The target is a NifU N-terminal domain-containing protein of the NIF FeS cluster assembly system, from the Patescibacteria group.

Target sequence: MRGFYGEVILDHYRFPRNRGKIARADFHAEEENDFCGDMVEVSGIVKKGKIKEIKFRGKGCVISQAAASLLTCYAAKKSAAQIKKMGAEDMQKLLGINLSLTRLKCAELSLVTLKKALALKK

Starting nanobody, numbered sequentially along the chain: QVQLVESGGGLVQAGGSLRLSCAASGFTFDDYIVHWYRQAPGKEREWVAAILIFADSTHYADSVKGRFTISRDNAKNTVYLQMNSLKPEDTAVYYCNVLEIGSGRREPQYWGQGTQVTVSA

In silico complex, binder last:
């Protein structure tokens, strides 16, 4: 299925949404993907049990960075419980592709980081 | 239960316009990706356009850029495909497809039954 996922991935890679870091964040974490060497940092604010603001920074391949941009768009206004339900299949849906196990790790990096950040929330 | 109903197809002369609708029941579009696909006789189903509600973004296949516009009306729980400057090559059955995000599973993915668009020369 050519076209859709190429368009979305390039858009979110070239023009990432929510790129940045939040000062005095309610949640924060950083992870590196051992398989592709990519890194994602996530930070944000929770209000009334929901993510009010979320930002990411990172470096790495097109897949991991586009996935972070898409995930942060989706995660706004979601609760930690809603994020906990997400898995690799949701990241593939956001990216519009089916991925090998190795490429799945790149796609999941932002989700793993966000889940870690929410589990560590102060 | 999720149901999708496409409508708005028909016969139109080249250069004309149609607006397709995909009406949803059983869910709201907020956590979904909505696609339009089309399939001409004897051809593979091909992607046409998508709207990512949560990202407030739209995307189009090269063959329809500048002619087609995907949009939504959350109050009516409906996604539209405005098709302008129609060509005979746009003749196909058009399908609405939705992907739910956040379930942790590949499913659910839902398809409508399709609406026929025929563009005469």
């Amino acid at each position: 299925m050519r076209g859709f996922y190429g368009e979305v991935i390039l858009d979110h890679y070239r023009f990432p949404r929510n790129r940045g870091k939040i000062a005095r964040a309610d949640f924060h974490a950083e992870e590196e993907n051992d398989f592709c060497g990519d890194m994602v940092e996530v930070s944000g604010i929770v209000k009334k049990g929901k993510i009010k603001e979320i930002k990411f920074r990172g470096k790495g391949c097109v897949i991991s960075q586009a996935a972070a941009s898409l995930l942060t768009c989706y995660a706004a206004k979601k609760s930690a419980a809603q994020i906990k339900k997400m898995g690799a299949e949701d990241m593939q849906k956001l990216l519009g592709i089916n991925l090998s196990l190795t490429r799945l790790k790149c796609a999941e990096l932002s989700l793993v980081t966000l889940k870690k950040a929410l589990a560590l929330k102060k | 239960q999720v149901q999708l109903v496409e409508s708005g197809g028909g016969l139109v002369q080249a250069g004309g316009s149609l607006r397709l609708s995909c009406a949803a029941s059983g869910f709201t579009f907020d956590d979904y990706i909505v696609h339009w696909y089309r399939q001409a006789p004897g051809k593979e189903r091909e992607w046409v356009a998508a709207i990512l509600i949560f990202a407030d973004s739209t995307h189009y296949a090269d063959s329809v850029k500048g002619r087609f516009t995907i949009s939504r009306d959350n109050a009516k729980n409906t996604v539209y495909l405005q098709m302008n400057s129609l060509k005979p090559e746009d003749t196909a059955v058009y399908y609405c497809n939705v992907l739910e995000i956040g379930s942790g599973r590949r499913e659910p993915q839902y398809w409508g039954q399709g609406t026929q668009v025929t563009v005469s020369a």

All structures and binding effects described here were computed and should not be taken as experimental findings.

## Design 1: I53F and S103T

I53F with S103T was predicted to be an affinity-enhancing change, and this design became the reference. Binder position 53, in CDR2, had no steady target contact before or after. In CDR3, Thr103 kept serine's backbone hydrogen bond to target Asp90 and added a hydrogen bond to target Lys93. That bond may explain the gain, although neither replacement was tested alone.

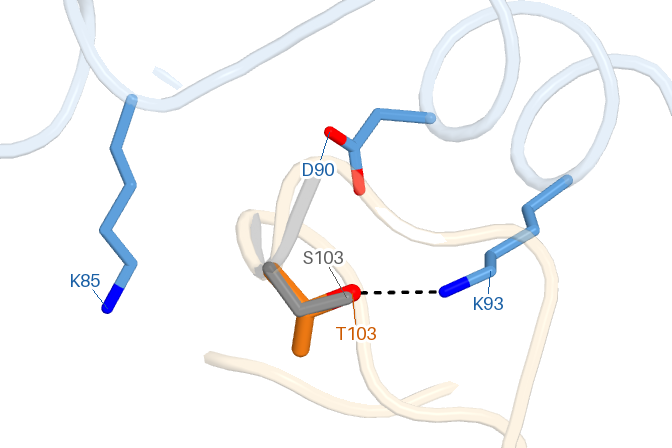
S103T beside target Lys85, Asp90 and Lys93, with the old side chain gray, the new one orange and target residues blue. Dashes in these pictures mark polar contacts in a single prediction; a bond that most other predictions lack is treated as absent in the text.

## Design 2: L99V and E107G

With L99V and E107G made in CDR3, binding was likely to be better, and both were carried forward. The smaller Val99 still packed against target Lys93, while glycine removed a glutamate that had only grazed it. Binder Ile33 also gained contact with target Leu94. Trimming the loop may have let it settle more closely, but the credit could not be divided.

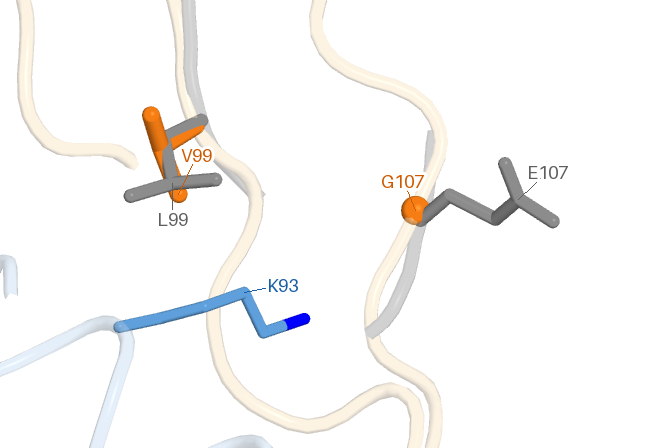
L99V and E107G with target Lys93.

## Design 3: H59N and R106K

When H59N and R106K were applied, predicted binding went down, so design 2 remained the reference. In CDR2, His59 had packed against target Phe4, Val8 and Asp11. Asparagine bonded to the Phe4 backbone and touched Glu7 and Val8, but lost Asp11. In CDR3, Lys106 reached target Glu89 and Lys93 but gave up arginine's hydrogen bond to Asn98. The new contacts apparently did not offset these losses and reduced packing by binder Ile33, His35 and Trp47.

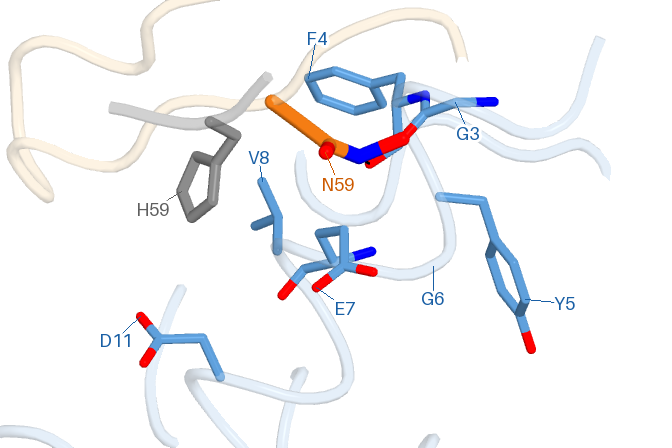
H59N near target Phe4, Glu7, Val8 and Asp11.

## Design 4: G102N and T103S

Benchmarked against the reference, the G102N and T103S variant ranked far lower for predicted binding. Asn102 added contacts with target Tyr74, Gln82 and Met86, whereas Ser103 lost both of threonine's hydrogen bonds. Neighboring binder residues Ile101 and Gly104 lost their backbone bonds to target Tyr74 and Asp90, respectively. This suggested a disturbed CDR3 conformation, to which either replacement could have contributed.

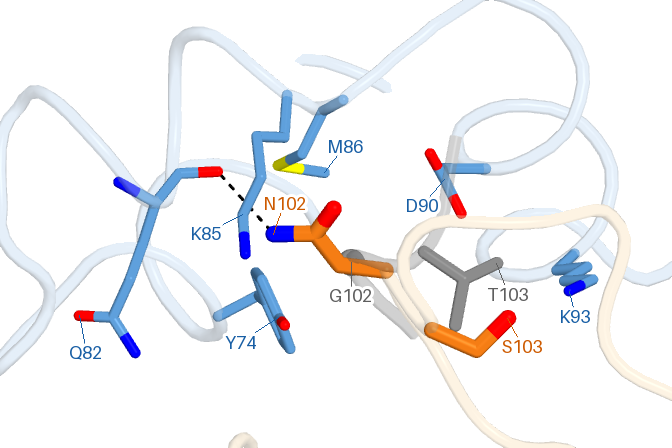
G102N and T103S among target Tyr74, Gln82, Met86, Asp90 and Lys93.

## Design 5: I101F

In the predictions, I101F appeared to compromise binding severely. Binder Ile101 had packed against target Tyr74, Lys93 and Leu94, with a backbone hydrogen bond to Tyr74. Phenylalanine extended the packing to Met86 and Asp90 but lost that bond, and binder Arg106 let go of target Asn98. The ring probably fitted only by displacing the loop.

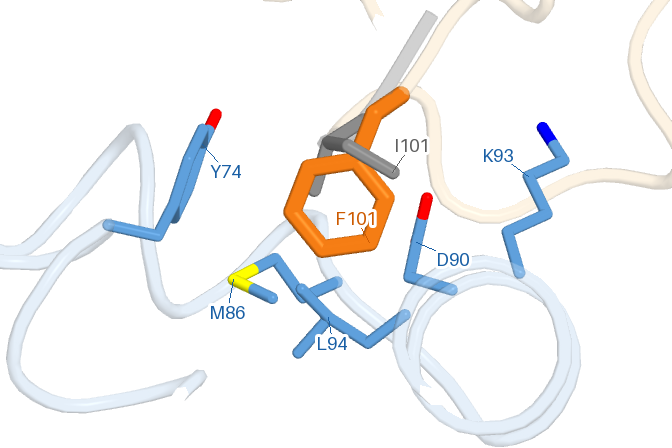
I101F among target Tyr74, Met86, Asp90, Lys93 and Leu94.

## Design 6: L52Y and V99G

L52Y with V99G was computed to be an affinity-reducing change. In CDR2, Leu52 had touched only target Phe4; tyrosine added Val8, Leu70 and a hydrogen bond to the Leu94 backbone. Gly99, however, lost valine's packing against target Lys93, and binder Ile33 lost target Leu94. A more flexible CDR3 or crowding by the tyrosine could have outweighed the additions.

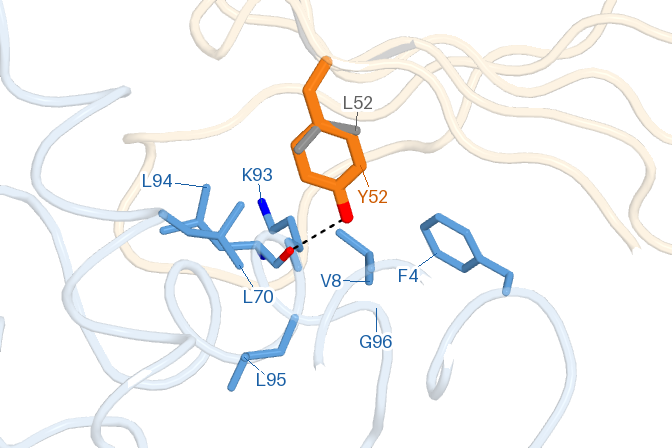
L52Y near target Phe4, Val8, Leu70 and Leu94.

## Design 7: S57G and H59Q

With S57G and H59Q made, binding was likely to be much poorer. Gly57 lost serine's faint contacts with target Asp11, His12 and Arg17, while Gln59 kept Phe4 and Val8 and hydrogen-bonded to Asp11. The larger change lay elsewhere in CDR2: binder Phe53 took over target Tyr74 and Leu94 from Phe54, and binder Ala55 left target Cys73. The loop seemed to have rearranged unfavorably.

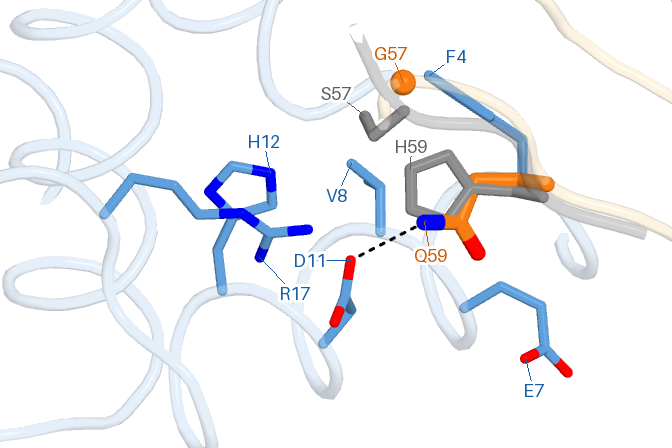
S57G and H59Q near target Phe4, Val8, Asp11, His12 and Arg17.

## Design 8: R105G and R106I

When R105G and R106I were applied, predicted binding went down sharply. Gly105 preserved the backbone hydrogen bond to target Lys93. Ile106, lacking a polar side chain, lost the bond to target Asn98 and only brushed Glu89 and Lys93. Removing two positive charges near the acidic Glu89 may also have hurt.

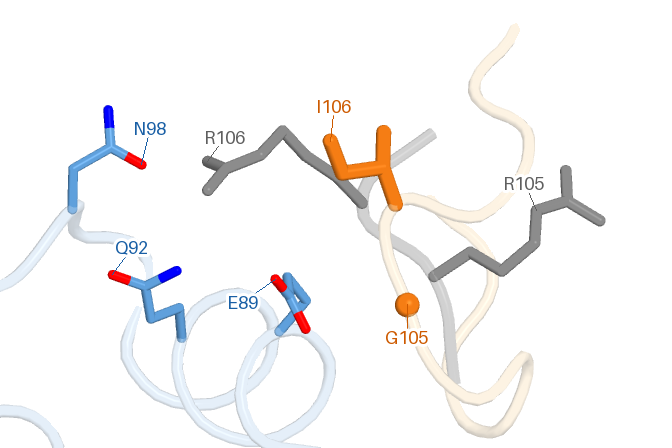
R105G and R106I near target Glu89, Gln92 and Asn98.

## Design 9: L52F and T103W

Against the reference, the L52F and T103W variant ranked far lower for predicted binding. Phe52 extended its packing from target Phe4 to Val8 and Leu70. Trp103 kept the backbone bond to target Asp90 but lost threonine's bond to Lys93, and binder Arg105 and Arg106 lost their bonds to target Lys93 and Asn98. As in design 6, extra aromatic contact at binder position 52 came with fewer of the established CDR3 contacts.

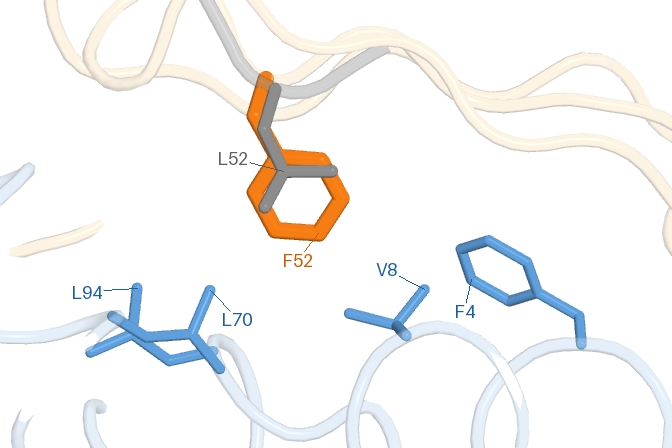
L52F near target Phe4, Val8, Leu70 and Leu94.

## Design 10: G104Q

In the model, G104Q appeared to compromise binding heavily. Gln104 retained glycine's backbone bond to target Asp90, packed against Lys85 and Met86, and bonded to the Lys85 backbone. Only the contact between binder Ile33 and target Leu94 disappeared, so the contacts did not explain so large a drop. This part of CDR3 may need a backbone geometry that glycine adopts most easily.

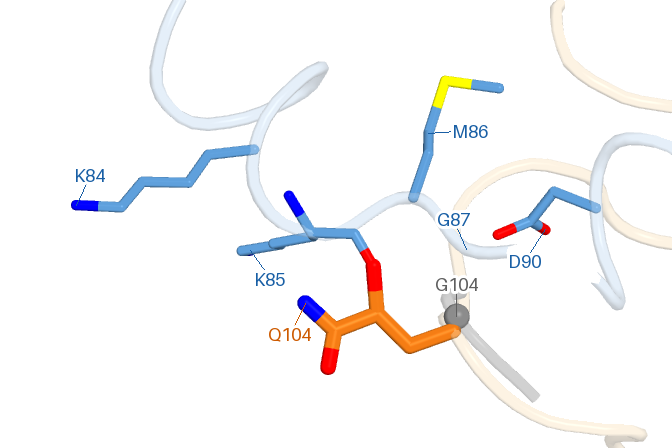
G104Q beside target Lys85, Met86 and Asp90.

## Design 11: S57I

S57I was predicted to be an affinity-enhancing change, and it was carried into a new reference. Binder Ser57 had only skimmed target Asp11, His12 and Arg17. Isoleucine packed against Arg17 and Cys73, and binder His59 gained a hydrogen bond to target His12. A branched hydrophobic side chain probably filled space that serine had left open, since both cysteine and the hydrocarbon stem of arginine offer nonpolar surface.

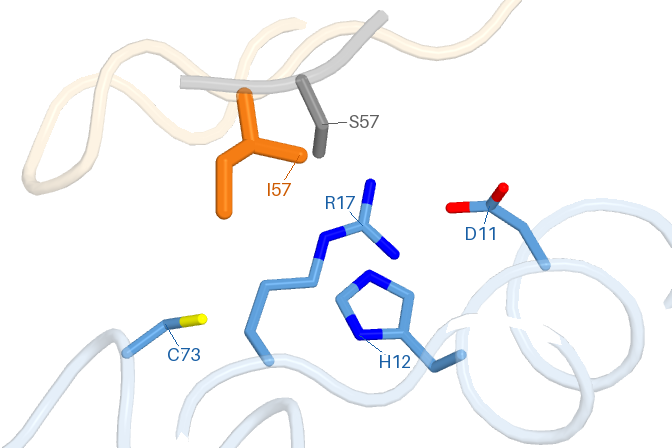
S57I near target Asp11, His12, Arg17 and Cys73.

## Design 12: F54I and I101L

With F54I and I101L made, binding was likely to be much poorer. Binder Phe54 had covered target Cys73, Tyr74 and Leu94, whereas isoleucine only grazed Ala76 and Lys78. Leu101 kept isoleucine's packing partners but, like Phe101 earlier, lost the backbone bond to target Tyr74. Both replacements stayed hydrophobic, so shape appeared to matter around Tyr74.

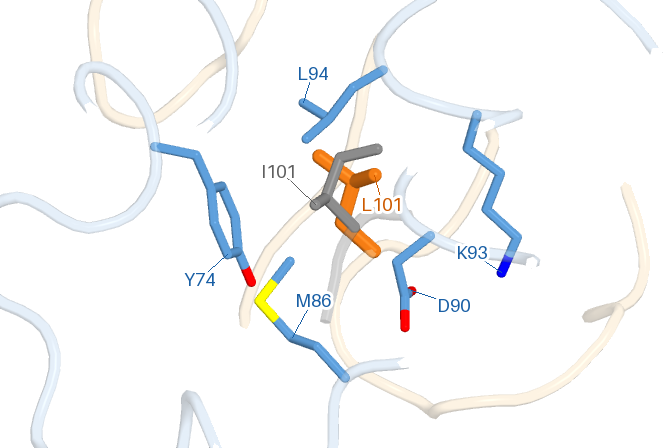
I101L among target Tyr74, Lys93 and Leu94.

## Design 13: D31E and G107M

When D31E and G107M were applied, predicted binding went down. In CDR1, Glu31 kept aspartate's salt bridge to target Lys78 and exchanged packing on Tyr74 for a hydrogen bond. Met107 lay only loosely against target Lys93, as glycine had. These small differences gave no clear reason for the decline.

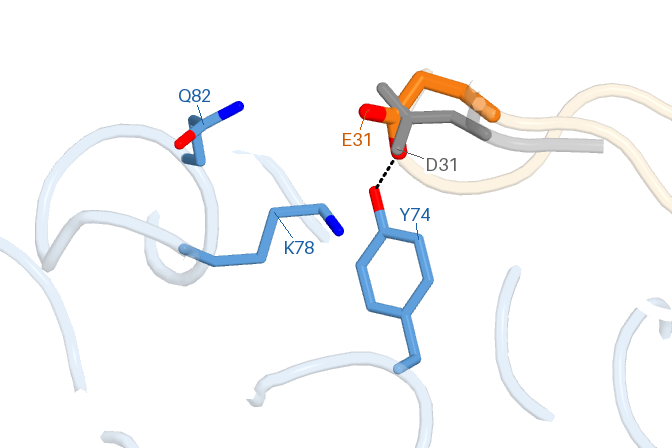
D31E near target Tyr74, Lys78 and Gln82.

## Design 14: G102L and R106G

Compared with the reference, the G102L and R106G variant ranked far lower for predicted binding. Leu102 packed against target Met86 but lost glycine's backbone bond to Asp90. Gly106 gave up arginine's packing on target Glu89 and its bond to Asn98. Binder Ile101 and Arg105 also lost their backbone bonds, suggesting that much of CDR3 had loosened.

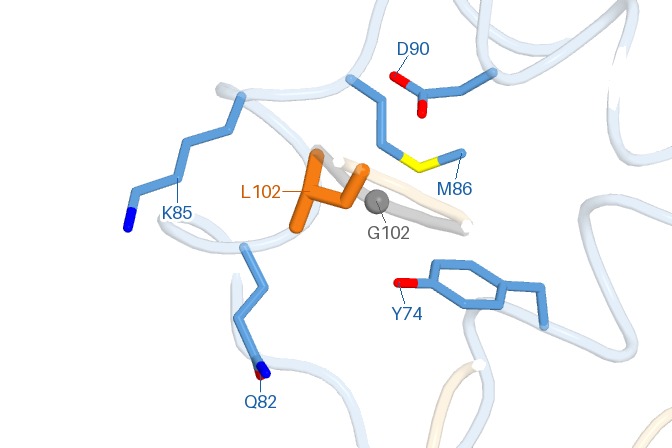
G102L near target Tyr74, Met86 and Asp90.

## Design 15: E100Y

By the computation, E100Y appeared to compromise binding severely. In CDR3, Glu100 had made a backbone hydrogen bond to target Lys93, whereas tyrosine found no steady contact. The whole binder shifted, and its Asp31 left target Tyr74 and Lys78 for a salt bridge with Lys93. Although glutamate had bonded through its backbone, its side chain may have helped maintain the pose.

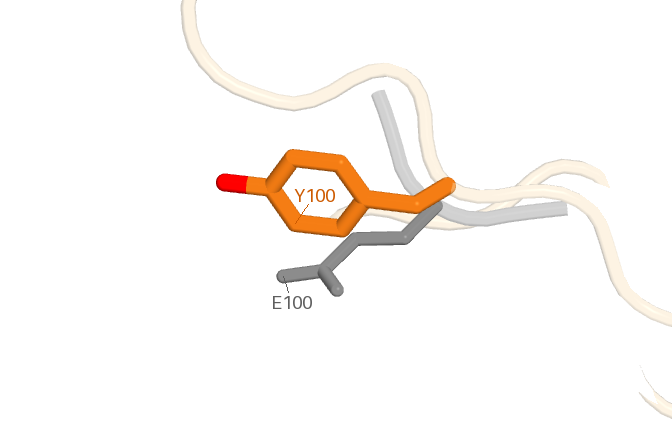
E100Y, with the old binder laid onto the new pose and no target residue close enough to be drawn.

## Design 16: H35T

H35T was modelled as a strongly affinity-reducing change. In CDR1, His35 had packed against target Phe4, and the shorter threonine instead hydrogen-bonded to Tyr5. Binder Ala50 and Leu52 lost Phe4 too, and framework Trp47 lost target Gly3. The histidine ring probably formed one wall of a pocket holding Phe4, which a single polar bond could not replace.

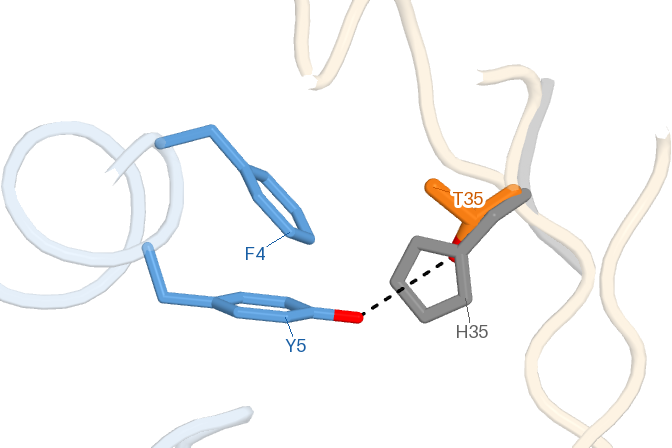
H35T near target Phe4 and Tyr5.

## Design 17: F54Q and G104I

With F54Q and G104I made, binding was likely to be much poorer. Polar Gln54 abandoned target Cys73, Tyr74 and Leu94, and binder Phe53 moved onto the latter two. Ile104 lost glycine's backbone bond to target Asp90, as did neighboring Thr103. CDR2 packing and CDR3 bonding were both disrupted, so either could have driven the result.

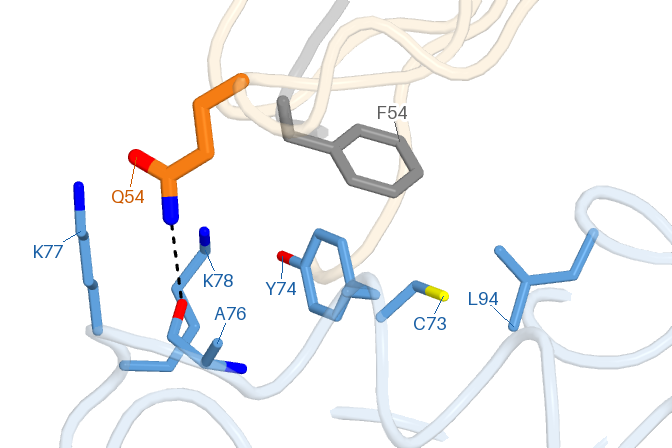
F54Q near target Cys73, Tyr74, Ala76, Lys77 and Leu94.

## Design 18: R105Q

When R105Q was applied, predicted binding stayed about flat, and the reference was kept. Glutamine made the same backbone hydrogen bond to target Lys93 as arginine. The positive charge at this binder position therefore seemed dispensable, hinting that the drop in design 8 came from R106I or from glycine's flexibility.

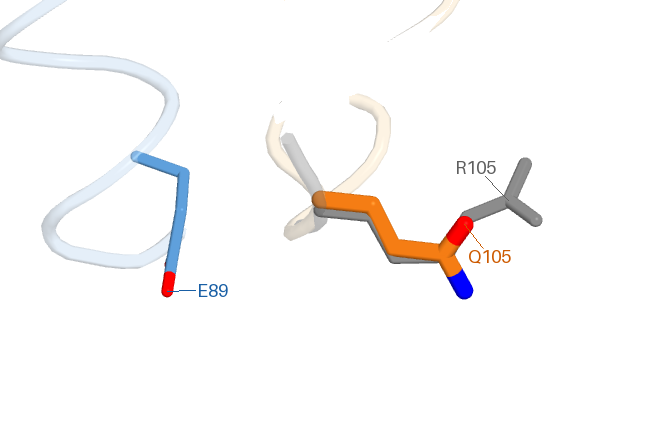
R105Q near target Glu89.

## What this target wants from a binder

Design 11 was the best overall, combining I53F, S57I, L99V, S103T and E107G. Its modelled interface was confident, and its predicted binding was far better than that of the starting nanobody.

Final sequence: QVQLVESGGGLVQAGGSLRLSCAASGFTFDDYIVHWYRQAPGKEREWVAAILFFADITHYADSVKGRFTISRDNAKNTVYLQMNSLKPEDTAVYYCNVVEIGTGRRGPQYWGQGTQVTVSA

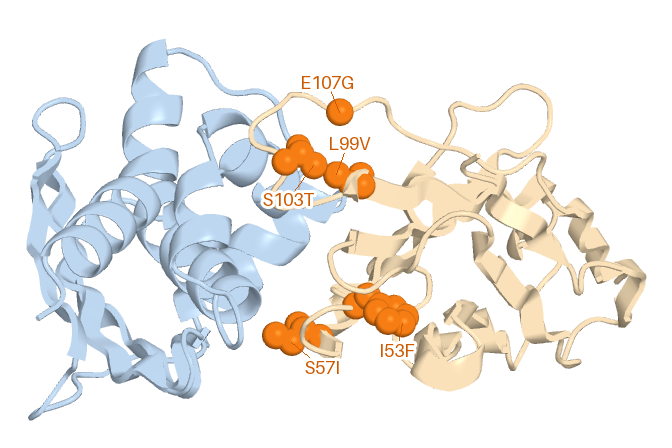
The final complex, with the target pale blue, the binder pale orange and side chains that differ from the start as orange spheres.

The predictions favored enclosing target Phe4 with binder His35, Trp47, Ala50 and Leu52, with His59 lying against target Val8, Asp11 and His12. Around target Cys73, Tyr74 and Leu94, they favored specific hydrophobic shapes on the binder: an aromatic ring at 54 and isoleucine at 57 and 101. Binder Asp31 supplied a salt bridge to target Lys78 at the edge.

In CDR3, the predictions favored backbone hydrogen bonds to target Tyr74, Asp90 and Lys93, supported by binder Glu100, glycines at 102 and 104, and a small hydroxyl-bearing Thr103. Binder Arg106 reached target Glu89 and Asn98, while position 105 tolerated neutral glutamine.

They disfavored enlarging binder residues 101 to 104, shortening His35, and designs that replaced Phe54 or Arg106, although several of these changes were seen only in pairs. Added contacts helped predicted binding when the Phe4 pocket and CDR3 hydrogen bonds stayed intact, and even then not always.